Nanobody mutants against a Bacillaceae DUF3889 protein

The target was a DUF3889 domain-containing protein from Bacillaceae, possibly just one domain of it. The binding site lay where a helix ran beside a strand near the C-terminus, and it mixed hydrophobic and charged side chains. All structures and outcomes here were computed, and none came from an assay.

Target sequence: MKLLRTVPFLLLIGIFYWTIGVQAQIPPYAKWGQVAMKETKERYPNADIIDYHHIGRDTGTSTSTEKFKLWLKEDTREFGLLITITFDKQTEEIIDITSGETTRQQYNRV

Starting nanobody, the first parent: DVQLQASGGGSVQAGGSLRLSCVASQNVSSFYTTGWYRQVPGSQRERVALIPRGNPKYAGSVEGRFTISRDNAKNSIYLQMNNLKPEDSAVYYCRAIRLISYWGQGTQVTVSS

Structure prediction before any mutation:
Amino acid sequence: MKLLRTVPFLLLIGIFYWTIGVQAQIPPYAKWGQVAMKETKERYPNADIIDYHHIGRDTGTSTSTEKFKLWLKEDTREFGLLITITFDKQTEEIIDITSGETTRQQYNRV
Amino acid sequence: DVQLQASGGGSVQAGGSLRLSCVASQNVSSFYTTGWYRQVPGSQRERVALIPRGNPKYAGSVEGRFTISRDNAKNSIYLQMNNLKPEDSAVYYCRAIRLISYWGQGTQVTVSS
């Protein structure tokens, strides 16, 4: 498995020296990606999540959305899962979650 | 595996009140958000009120007249509707949100002038 963080300056020593940079390296959607992963594992406890991508963000006046695609493998099938999380921009409370299963072709188009 | 049962609808004259109830088969505190939506035939469901973990949120057309609440001990959410208007007539649906949304079957509210 290759680390997502293969950029050269991640080779620099010391979490202490990069404390200011840690916020800049944490994707703004990471909190919502953790929600997507947790909810997917709870809904599909027998599936392996073998692919995970943030695929979009839409910012509204009072709410924002984060969109993810996951590829799941169960014993009998593989399928995609598209997840959209809508949250209040000020409070960061979740307002809505939608999800839908996809075929491989649908997954690859997004 | 989550069931929501909505009740409390009925017919009232304008200015009247109704209290809707929605009982969940599982712990309501496990959902990120619960709420009420309404729909008239031929239109999309519209959001009426939400109760996330923080303060309730209301559609502008019902703010000040409707109050949403949650009773975790009874696994229920409620919508107190005061000063009802004919335009509030709709089927009201409760909703609970995790990865999947769960919907109640709806309860009819009819407000006559």

Residues are numbered sequentially along each chain, not by an antibody scheme. Mutations were always in the nanobody, and each mutant was compared with its parent, the best design up to that point.

The first mutant changed isoleucine 97 to leucine and leucine 99 to threonine, both in CDR3. The binder's Ile97 had packed on the target's Asp96 and Ile97. Leu99 had sat among target Glu39, Arg43, Ile83 and Ser99, with a backbone hydrogen bond to that serine. Computed binding went down sharply, and no reliable pose emerged. Threonine may have been too short to fill the space between helix and strand, though either mutation could have been responsible.

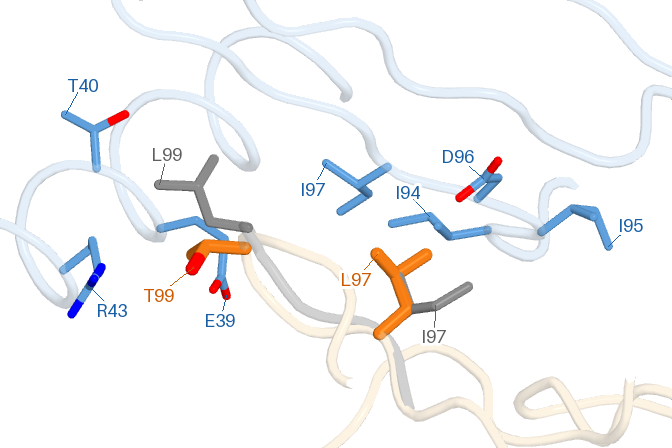
Leucine 99 to threonine and isoleucine 97 to leucine, overlaid on the parent's pose, with old side chains gray, new ones orange and target residues, including Glu39, Arg43 and Ile97, blue. Each close-up shows one of several predicted models, with close polar atoms joined by dashes; the description keeps to bonds found in a majority of the models.

The next mutant paired tyrosine 32 to isoleucine with leucine 99 to tryptophan. Tyr32, in CDR1, had rested on target Val35, Glu39, Ile94 and Ile97 and hydrogen-bonded to Glu39. The calculation strongly disfavored the pair and could not place the nanobody with confidence. Isoleucine lacked the ring and hydroxyl, while tryptophan may have crowded the leucine's site.

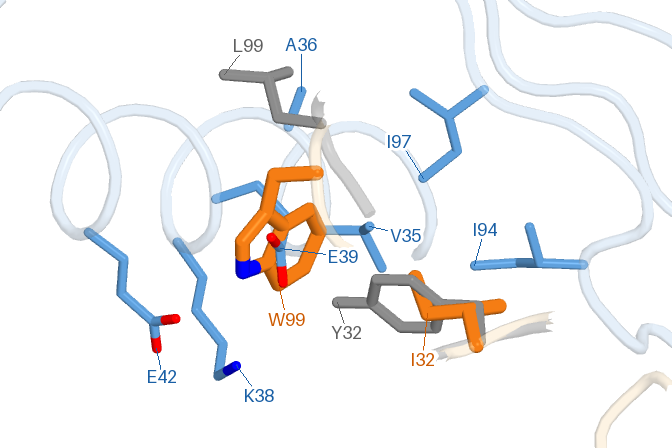
Tyrosine 32 to isoleucine and leucine 99 to tryptophan, overlaid on the parent's pose near target Val35, Glu39 and Ile94.

Tyrosine 32 to asparagine, arginine 98 to glutamine and leucine 99 to methionine came together. In CDR3, Arg98 had formed salt bridges with target Glu39 and Glu42, close to the like charge of Lys38. Computed binding fell steeply, leaving no dependable pose. Both a ring and a charge had been removed, so no single cause could be assigned.

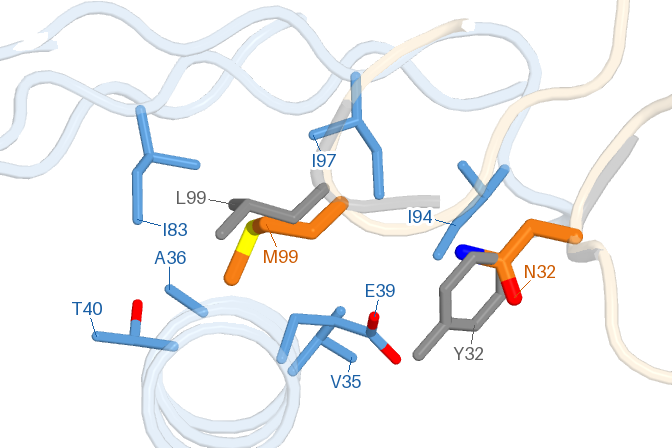
Tyrosine 32 to asparagine and leucine 99 to methionine, overlaid on the parent's pose near target Val35, Glu39 and Ile83.

Tyrosine 32 to glutamine and isoleucine 97 to glutamate replaced two residues that had both touched the target's Ile97. This mutant was heavily disfavored by the calculation, and its placement was uncertain. Polar groups probably covered that hydrophobic patch poorly, and target Asp96 may have repelled the glutamate.

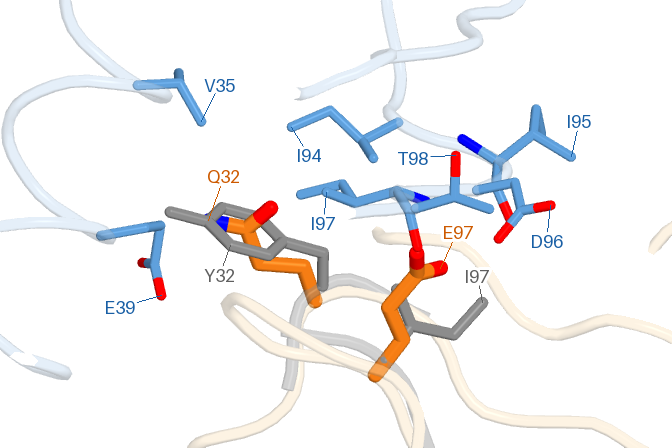
Tyrosine 32 to glutamine and isoleucine 97 to glutamate, overlaid on the parent's pose near target Val35, Asp96 and Ile97.

Another CDR3 mutant combined arginine 95 to lysine with isoleucine 100 to alanine. Arg95 had made a salt bridge with target Asp96, while Ile100 had only grazed target Arg43 and Ser99. Computed binding went far down, without a trustworthy pose. Lysine kept the charge, so arginine's reach and forked tip may have mattered, but the alanine could also have been the cause.

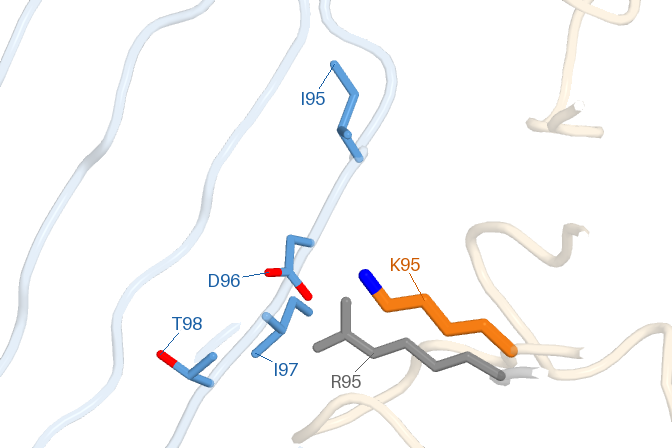
Arginine 95 to lysine beside target Asp96 and Ile97.

Leucine 50 to tryptophan altered a CDR2 residue that had brushed target Ile95. The calculation disfavored it by a wide margin. The tryptophan made no lasting contact with the target, and the binder's Lys57 stopped packing on Ile95, suggesting that the large ring disturbed its neighbors.

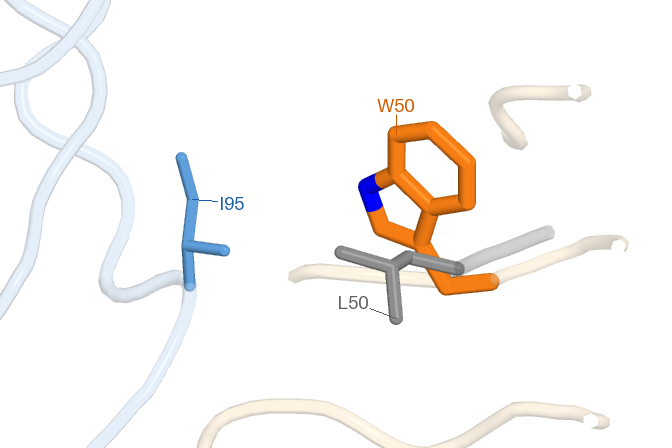
Leucine 50 to tryptophan beside target Ile95.

Tyrosine 32 to arginine, threonine 33 to aspartate and isoleucine 97 to valine formed one mutant. Thr33, in CDR1, had hydrogen-bonded to the backbone of target Ile94. Computed binding dropped sharply, and no clear pose was found. Two new charges beside the target's isoleucines were a plausible cause, though none of the mutations was isolated.

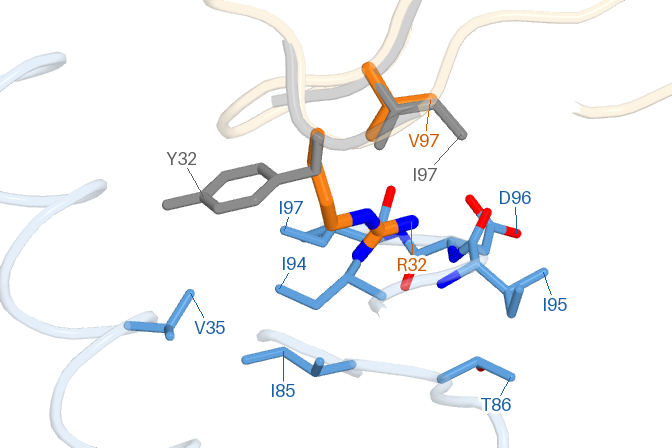
Tyrosine 32 to arginine and isoleucine 97 to valine, overlaid on the parent's pose near target Val35, Ile94 and Ile97.

Leucine 99 to arginine, alone, changed the side chain lying between target Glu39, Arg43 and Ile83. It was strongly disfavored by the calculation, which settled on no convincing pose. Despite the nearby glutamate, a long, charged side chain probably fitted badly beside Arg43 and hydrophobic Ile83.

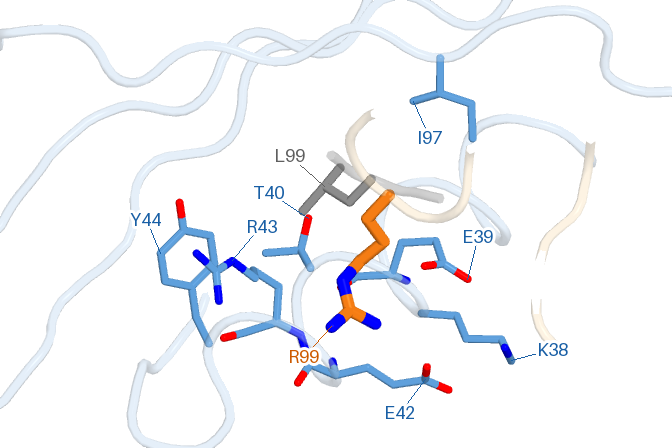
Leucine 99 to arginine, overlaid on the parent's pose near target Glu39, Glu42 and Arg43.

Leucine 99 to isoleucine only moved a branch within the same side chain. Computed binding went down a long way. Isoleucine kept the packing on target Glu39, Arg43 and Ile83 and the backbone bond to Ser99, but no longer packed on that serine. This small change hardly explained so large a drop, but it suggested a site sensitive to shape.

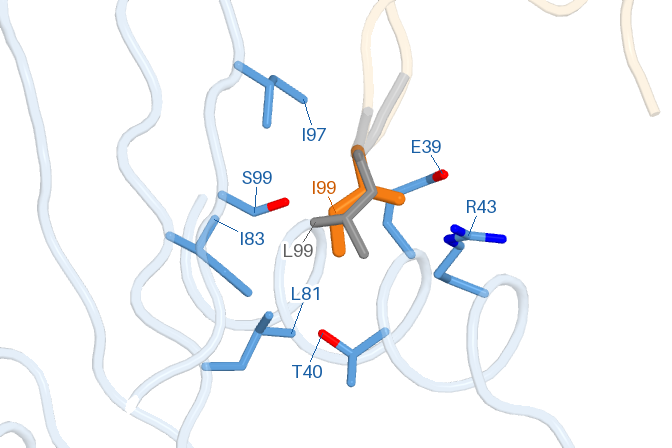
Leucine 99 to isoleucine among target Glu39, Arg43, Ile83 and Ser99.

Threonine 33 to serine removed a methyl group from the residue bonded to the backbone of target Ile94. Computed binding was essentially unchanged, and the parent was retained. Serine lost the hydrogen bond and only skimmed Ile94 and Ile95, while the binder's Leu50 now packed on Ile95, perhaps compensating.

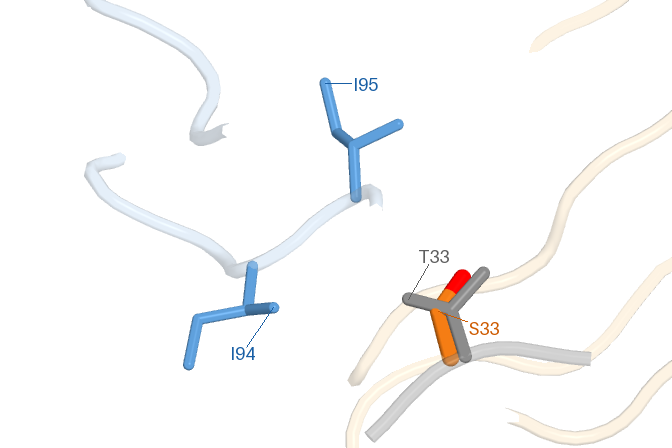
Threonine 33 to serine beside target Ile94 and Ile95.

Proline 52 to tyrosine replaced a CDR2 residue that had packed on target Glu93. The calculation strongly disfavored this mutant and gave no credible pose. Proline may have held the loop in shape, or the tyrosine may have lacked room.

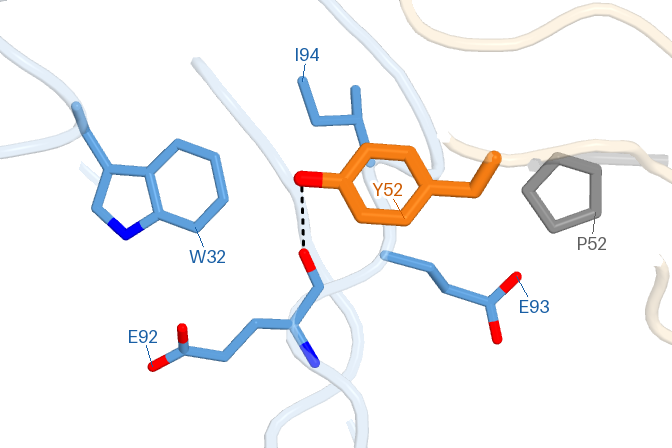
Proline 52 to tyrosine near target Glu92, Glu93 and Ile94.

Tyrosine 32 to tryptophan was tried with leucine 50 to valine. The tyrosine had covered target Val35, Glu39, Ile94 and Ile97, and the leucine had lightly touched Ile95. Computed binding went up, and this mutant became the parent. Trp32 kept the same partners, including the hydrogen bond to Glu39, and Val50 still just reached Ile95. The binder's Thr33 gained packing on Ile95, and Leu99 gained a backbone hydrogen bond to Glu39. A broader ring and a smaller residue at 50 may have seated the nanobody more closely, but their shares could not be separated.

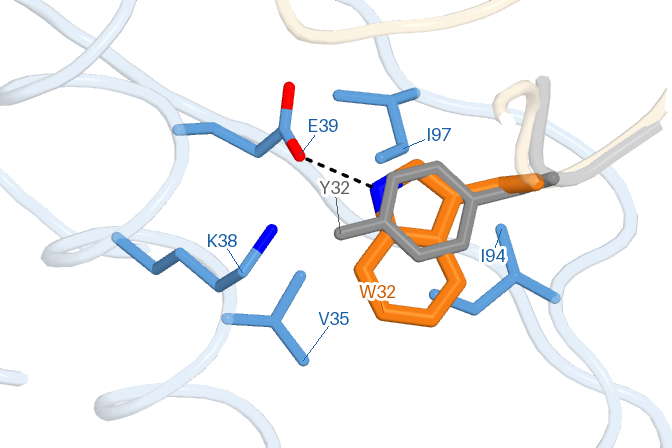
Tyrosine 32 to tryptophan against target Val35, Glu39, Ile94 and Ile97.

On this parent, leucine 99 to methionine changed a residue whose backbone now bonded to both target Glu39 and Ser99. Computed binding fell greatly, and the pose became unreliable. Methionine was hydrophobic and similar in size, which again pointed to leucine's particular shape.

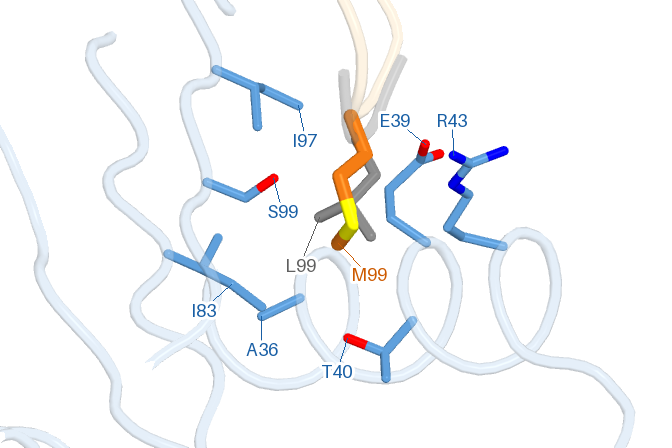
Leucine 99 to methionine near target Glu39, Arg43 and Ile83.

Glycine 54 to alanine added a methyl group where the CDR2 backbone had hydrogen-bonded to target Glu93. The mutation was favored by the calculation and carried forward. That bond persisted, and the binder's Arg53 added another backbone bond to Glu93. Its Asn55 also packed on target Thr91, and its Arg47 on Ile95. Being less flexible than glycine, alanine may have steadied the loop.

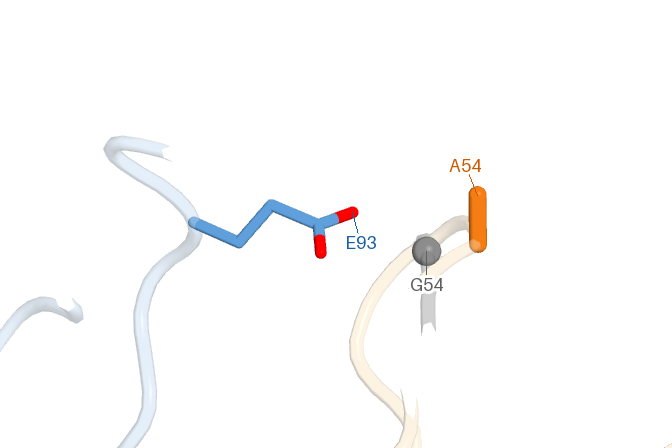
Glycine 54 to alanine beside target Glu93.

Tryptophan 32 to glutamine replaced the ring lying on target Val35, Glu39, Ile94 and Ile97. Computed binding went down steeply, with no well-defined pose. Glutamine could still have donated a hydrogen bond, so the broad aromatic face was probably what mattered.

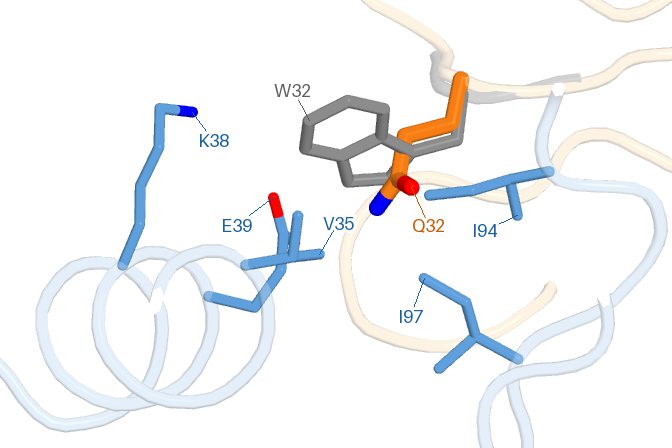
Tryptophan 32 to glutamine, overlaid on the parent's pose near target Val35, Glu39 and Ile94.

Arginine 53 to leucine was combined with leucine 99 to aspartate. Arg53 had bonded to target Glu93 through its backbone, and Leu99 had bridged helix and strand. The calculation disfavored the mutant, which adopted a different pose. There Leu53 grazed target Lys41 and Asp48, while Asp99 packed on target Gln34 and made a backbone hydrogen bond with target Tyr52. Aspartate probably suited the leucine's site poorly, although both mutations could have contributed.

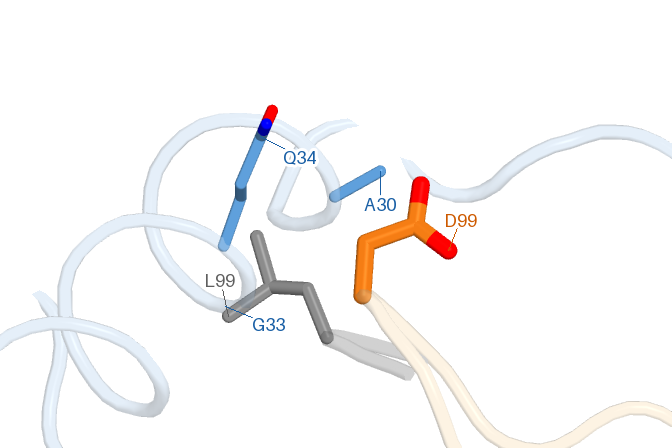
Leucine 99 to aspartate near target Ala30, Gly33 and Gln34, with the parent overlaid on the new pose.

Valine 28 to isoleucine, isoleucine 97 to valine and isoleucine 100 to tyrosine were made together. Val28, in CDR1, had no consistent target contact, Ile97 had packed on target Asp96 and Ile97, and Ile100 had just reached Arg43 and Ser99. Computed binding went up, and all three were kept. Ile28 still made no steady contact, and Val97 packed only on the target's Ile97. Tyr100 packed on target Arg43, Tyr44 and Ser99 and hydrogen-bonded to Tyr44, which Leu99 now also touched. This wider interface was a likely reason, though the tyrosine was never tested alone.

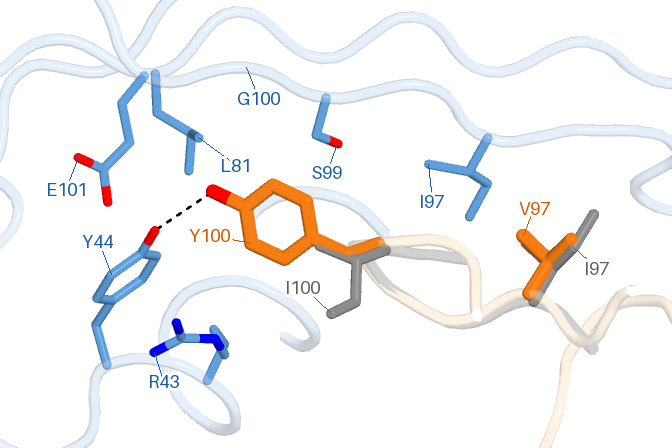
Isoleucine 100 to tyrosine and isoleucine 97 to valine near target Arg43, Tyr44, Ile97 and Ser99.

That mutant was the best design overall, with a confidently modelled interface and computed binding far above the start. It carried Ile28, Trp32, Val50, Ala54, Val97 and Tyr100.

Final nanobody: DVQLQASGGGSVQAGGSLRLSCVASQNISSFWTTGWYRQVPGSQRERVAVIPRANPKYAGSVEGRFTISRDNAKNSIYLQMNNLKPEDSAVYYCRAVRLYSYWGQGTQVTVSS

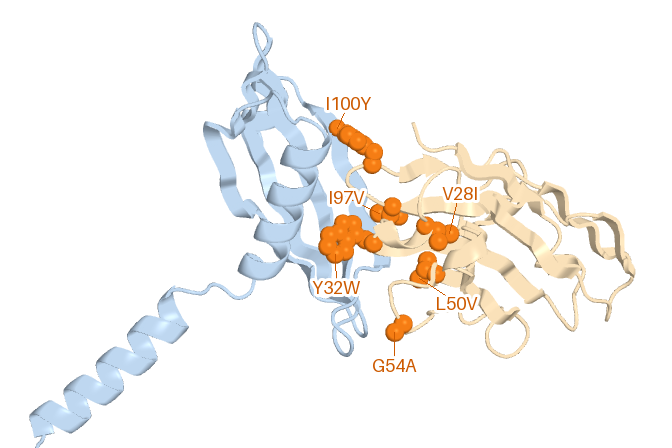
The final complex, with the target pale blue, the nanobody pale orange and side chains that differ from the start as orange spheres.

The predictions favored an aromatic hydrogen-bond donor at binder position 32, covering target Val35, Ile94 and Ile97 and reaching Glu39, and specifically leucine at 99, between helix and strand. The best design also set Arg95, Arg98 and Lys57 against the target's acidic Asp96, Glu39 and Glu42, and Asp88, respectively. Its CDR2, with Pro52 and Ala54, gripped target Glu93 largely through the backbone. Small hydrophobic residues at 50 and 97 and tyrosine at 100 were favored in combination with other mutations, while position 33 tolerated serine. The predictions argued against losing the ring at 32, putting bulky aromatics at 50 or 52, and replacing Leu99, even with isoleucine or methionine.